User: What is the target, and where does the binder sit?

Model: The target is the Ras-associating domain of human Ras association domain-containing protein 1. The modelled site spans two strand edges and the neighbouring helices and loops.

User: Here is the target: RGTSVRRRTSFYLPKDAVKHLHVLSRTRAREVIEALLRKFLVVDDPRKFALFERAERHGQVYLRKLLDDEQPLRLRLLAGPSDKALSFVLKENDS

And the starting 67-residue minibinder: EITFEEAVEYIKKEGTFGYSRVYLIDDEGTLRARMRPYYDKELDEPAARITIREITPEEEEEEEEEQ

In silico complex, binder last:
């Protein structure tokens, strides 16, 4: 079901649209955040957003906010080749 | 967990490293994306492609079953 009209909020994706972003193992979390916000034309202050790593262990979900200089792809690589090893969440900061 | 060097060798040998889900969350809901690592031969280093598109409920269920 659709939602109300969204304009310049966060993550609007038109029907059938596909977006791609390339990152390197040395790319920092702040850079990933900014690149994703740019691809969605988000005009809000990028500092309102953070990237989190998400892991599931023993049926429990853990979120950890990444520091600006952490490297998300490197973190993913260190977690090993399992599809469930590590996930990421981009969202506004909790207060 | 593995070392960075082991991960690089794995990608070079296998051509893949699986994928990670990336969740983009706002007031309207959650977009799901996939980050797929690969080895970039031009840059001679690991890289990843993040692909973002709306997925269907069937695709969402399929992803959970692949785990």
């Amino acid at each position: 079901r659709g939602t109300s009209v969204r304009r310049r909020t966060s993550f609007y994706l038109p029907k059938d649209a596909v977006k791609h972003l390339h990152v390197l193992s040395r790319t920092r979390a702040r850079e990933v955040i900014e690149a994703l916000l740019r691809k969605f034309l988000v005009v809000d202050d990028p500092r309102k957003f953070a990237l989190f790593e998400r892991a599931e262990r023993h049926g429990q979900v853990y979120l950890r906010k990444l520091l600006d200089d952490e490297q998300p792809l490197r973190l993913r690589l260190l977690a090993g080749p399992s599809d469930k090893a590590l996930s990421f969440v981009l969202k506004e900061n909790d207060s | 967990e593995i070392t960075f060097e082991e991960a690089v060798e794995y990608i070079k040998k296998e051509g893949t490293f699986g994928y990670s889900r990336v969740y983009l969350i706002d007031d309207e809901g959650t977009l799901r994306a996939r980050m797929r690592p690969y080895y970039d031969k031009e840059l001679d280093e690991p890289a990843a492609r993040i692909t973002i598109r709306e997925i269907t409920p069937e695709e969402e269920e399929e992803e959970e079953e692949e785990q």

Model: Every structure and outcome here is a prediction, with no affinity measurement behind it.

User: Do L24I and I25E make this a better binder?

Model: No, predicted binding is about the same, so the starting design remains the current lead. On the binder's first strand, Ile24 keeps target Phe11 and Phe40 but loses Leu90. Binder Glu25 retains the backbone pairing with target Leu90, which needs no particular side chain.

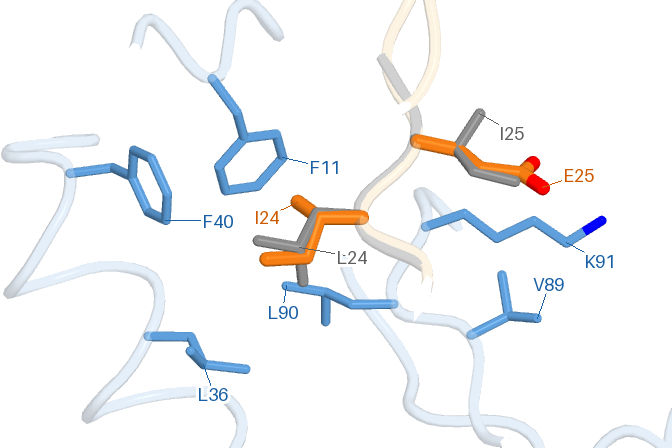
L24I and I25E near target Phe11, Phe40 and Leu90, with old side chains gray, new ones orange and target residues blue. Throughout, dashed lines are the polar contacts of just the one model drawn; a bond that most other predictions lack is treated as absent in the text.

User: Is the R21Q, L24W variant likely to gain or lose affinity?

Model: It is predicted to lose affinity. Binder Gln21 keeps the backbone bond to target Phe88. Binder Trp24 reaches further, to target Leu36, Leu37 and Val42, but binder Asp26 loses its hydrogen bond to target Phe11. The bulky ring may disturb its neighbours, though neither substitution is tested alone.

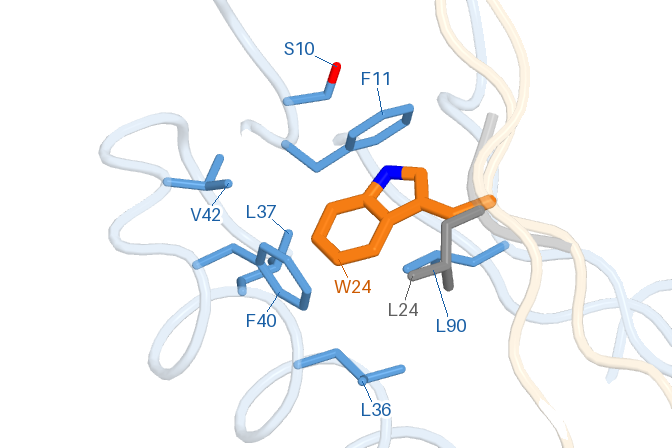
L24W among target Phe11, Leu36, Phe40 and Val42.

User: Rate E1T with D26V: helps, hurts, or neutral?

Model: Hurts, by prediction. Binder position 1 only grazes the target either way. Binder Val26 picks up target Val42 and Phe49 but cannot replace aspartate's hydrogen bond to the target Phe11 backbone, one possible contributor.

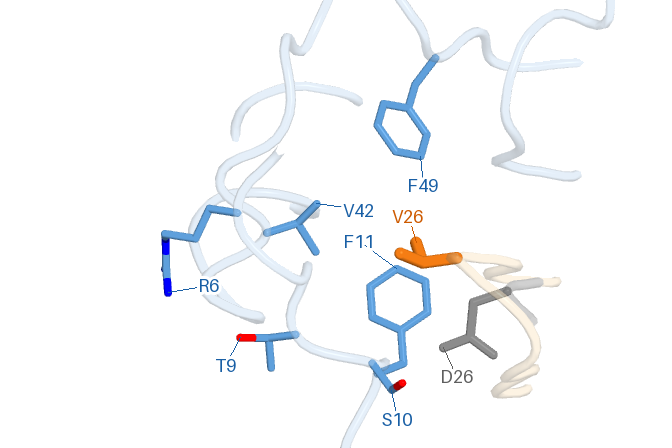
D26V near target Ser10, Phe11, Val42 and Phe49.

User: Would E1G, F17M and L24I be worth keeping?

Model: Not especially; computed binding barely changes. In a binder loop, Met17 covers target Arg76, Leu77, Gly80 and Pro81 as phenylalanine does. Binder Gly1 stays peripheral, and Ile24 gives up target Phe40.

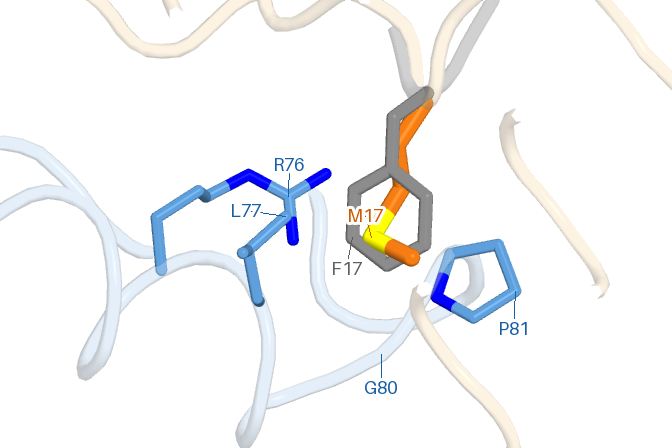
F17M beside target Arg76, Leu77, Gly80 and Pro81.

User: Do G18P and V22Y make a better binder?

Model: Yes, they are predicted to, and this variant becomes the current lead. Binder Pro18 rests against target Pro81 and Lys84, where glycine makes little contact, and its backbone bonds to target Arg76. On the binder's first strand, Tyr22 keeps target Phe88 and adds Leu51. A stiffer loop or fuller hydrophobic packing could be responsible.

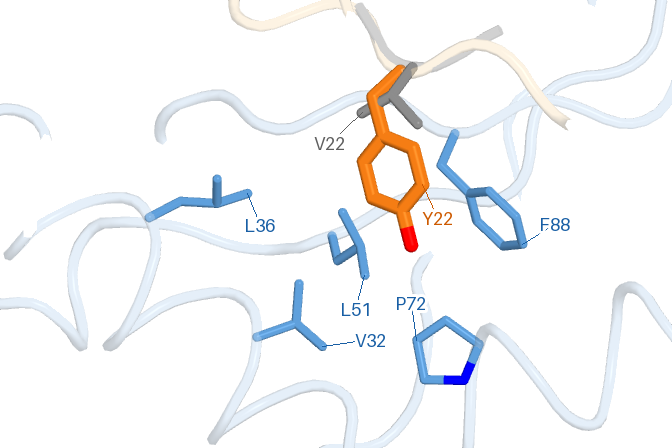
V22Y near target Leu51 and Phe88.

User: Assess L24I, L31Y and E54N: affinity gained or lost?

Model: Likely lost, the prediction says. On the binder's second strand, Tyr31 keeps leucine's partners and adds hydrogen bonds to the target backbone at Phe11 and Leu13. Binder Asn54 bonds to target Leu13 and Lys15, while binder Ile24 keeps the same neighbours. These added contacts don't explain the decline.

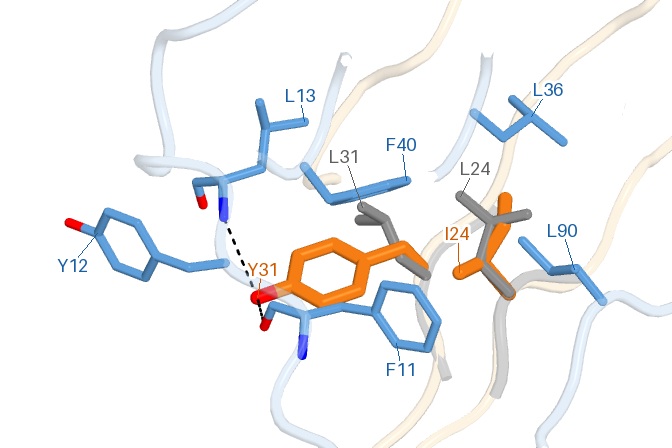
L31Y and L24I near target Phe11, Leu13 and Phe40.

User: How do S20A, L24I and E54N rate?

Model: They help slightly in the prediction, and all join the current lead. Binder Ala20 sheds serine's hydrogen bonds but still lies against target Arg76 and Phe88. Binder Ile24 trades target Phe40 for Leu36. In a binder loop, Asn54 again bonds to target Leu13 and Lys15, which glutamate does not. The overlap with the previous variant casts suspicion on L31Y, though S20A also differs.

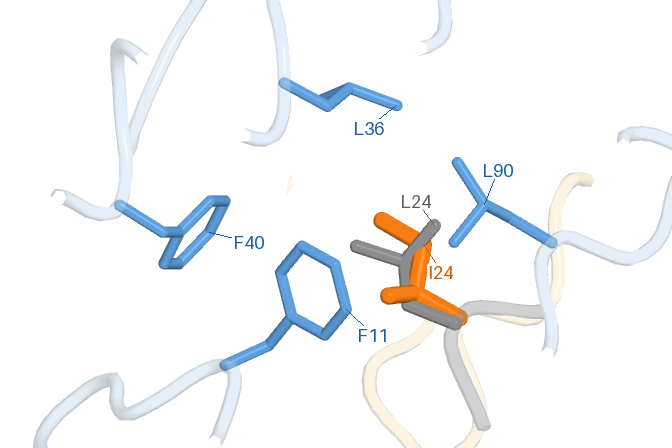
L24I among target Phe11, Leu36, Phe40 and Leu90.

User: If L31Y and T51I were adopted, would they be worth keeping?

Model: No, modelled binding declines. Binder Tyr31 adds a hydrogen bond to the target Phe11 backbone. On the binder's third strand, Ile51 touches target His20 but loses threonine's hydrogen bond to it. Either substitution could be at fault.

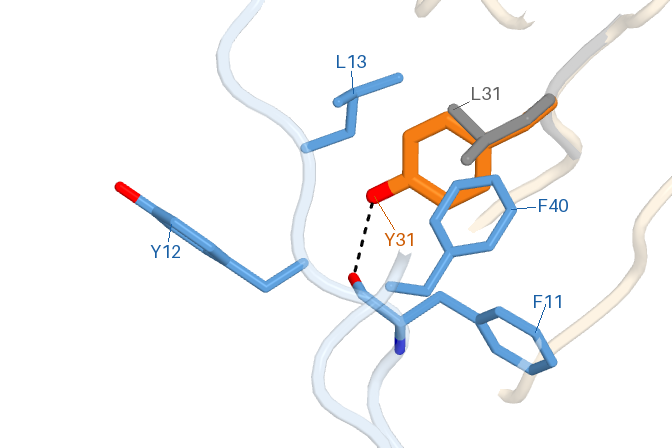
L31Y beside target Phe11, Leu13 and Phe40.

User: Does reverting with P18G and Y22V improve the binder?

Model: No, predicted binding is much the same, and the current lead keeps Pro18 and Tyr22. Binder Val22 loses target Leu51, while the backbone bond to target Arg76 passes from binder position 18 to Phe17. The pair's earlier benefit apparently depends on the surrounding sequence.

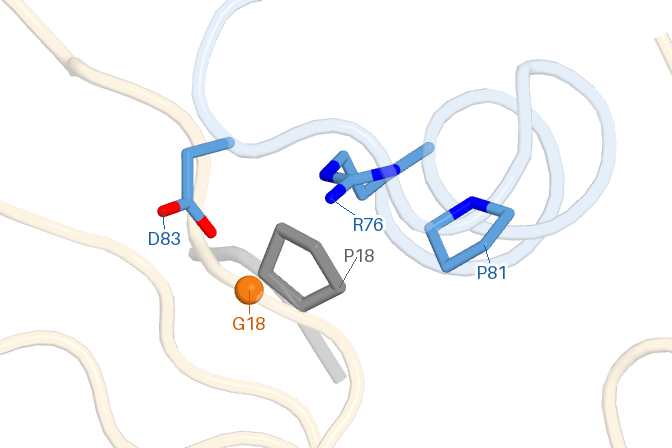
P18G near target Arg76, Pro81 and Asp83.

User: Should the D26T, L31Y, I55M variant gain or lose affinity?

Model: It is expected to lose affinity. Binder Thr26 loses target Ser10 and the hydrogen bond to Phe11. Binder Tyr31 bonds to the target Leu13 backbone, and binder position 55 still only brushes target Lys15. Tyrosine may suit this hydrophobic patch less well than the smaller, nonpolar leucine.

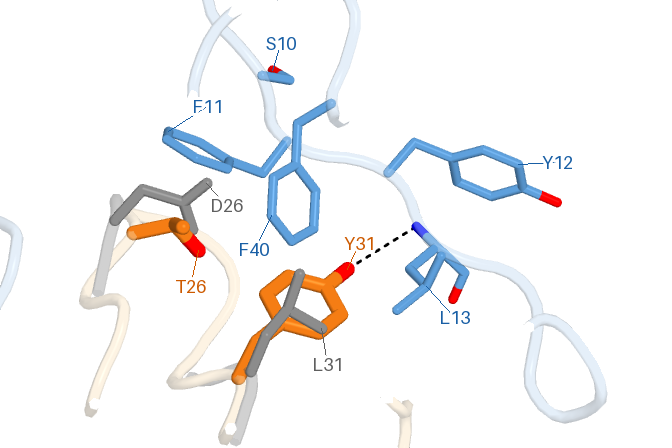
L31Y and D26T near target Ser10, Phe11 and Leu13.

User: Rate I25E, L31Y and T51I.

Model: They hurt predicted binding. Binder Glu25 preserves the contacts with target Val89 and Leu90, binder Ile51 drops the bond to target His20, and binder Tyr31 again bonds to the target backbone. Burying a hydroxyl costs it its bonds with water, which those new bonds may not repay.

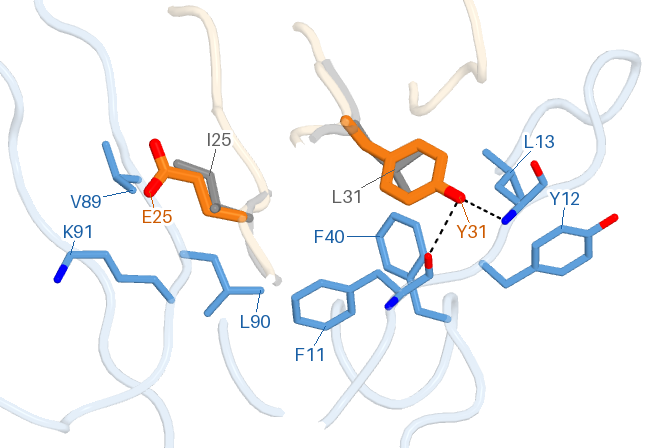
L31Y and I25E near target Phe11, Leu13, Val89 and Leu90.

User: Would E1G, F17M and T51I be worth adopting?

Model: Yes, computed binding improves slightly, making this the current lead. Binder Met17 keeps target Leu77, Gly80 and Pro81 but leaves Arg76, and binder Ile11 now reaches target Leu77. Binder Gly1 remains marginal, and Ile51 meets target His20 without a hydrogen bond. No single substitution earns the credit, but tolerance of T51I here points further toward L31Y in the earlier losses.

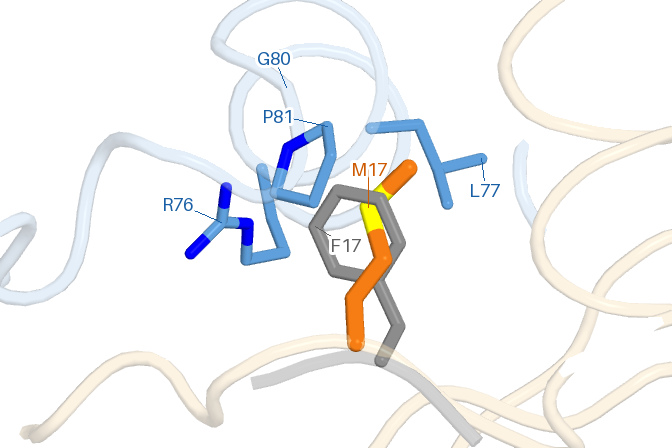
F17M near target Arg76, Leu77, Gly80 and Pro81.

User: Do Y23E, M35W and E45W make a better binder?

Model: No, a far worse one is predicted. Binder Glu23 keeps its backbone pairing but loses tyrosine's packing against target Arg54, Ser87 and Val89. On the binder's second strand, Trp35 leaves target Arg76 for Val23, Val32 and Pro72, possibly crowding them. On the third, Trp45 bonds to target Ser25 but forfeits the salt bridge to Arg26. Any of these could contribute.

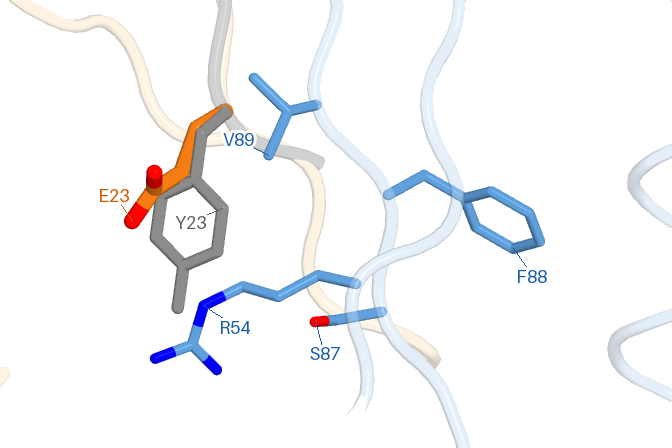
Y23E beside target Arg54, Ser87, Phe88 and Val89.

User: Assess whether I25E with D26T gains or loses affinity.

Model: Likely neither; predicted affinity holds, and the current lead stands. Binder Glu25 adds contact with target Lys91, while binder Thr26 loses target Ser10 and the hydrogen bond to Phe11. That bond thus seems dispensable here, so its loss alone may not explain the D26V variant.

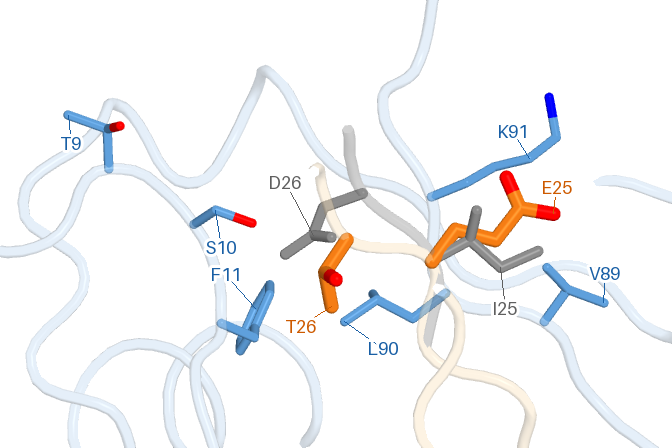
I25E and D26T near target Ser10, Phe11 and Lys91.

User: Which design comes out best overall?

Model: The one carrying E1G, F17M, G18P, S20A, V22Y, L24I, T51I and E54N, predicted to bind far better than the start: GITFEEAVEYIKKEGTMPYARYYIIDDEGTLRARMRPYYDKELDEPAARIIIRNITPEEEEEEEEEQ

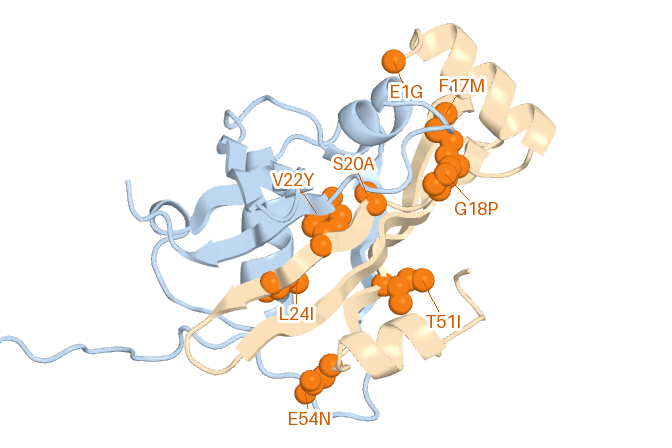
The final complex, with the target pale blue, the binder pale orange and substituted side chains as orange spheres.

User: What does this target want from a binder?

Model: The predictions favor backbone pairing along both strand edges: binder positions 21, 23 and 25 with target Leu86, Phe88 and Leu90, and binder positions 46 to 52 with the target stretch from Lys19 to Ser25.

Around that frame, they favor medium aliphatic side chains at binder positions 24 and 31 against target Phe11, and hydrophobic ones at 4, 11 and 17 over target Leu77. The best binder also keeps Tyr23 on target Val89, flexible Met35 on target Leu73 and acidic Glu45 beside target Arg26. Binder Pro18, Tyr22 and Asn54 fit well, though their benefits appear only in combinations, and a small polar residue seems to suit position 26.

They argue against binder Tyr31, whose variants all fare worse, and especially against combining Y23E, M35W and E45W. L24W and D26V are suspect on thinner evidence. Extra contacts alone do not ensure better predicted binding.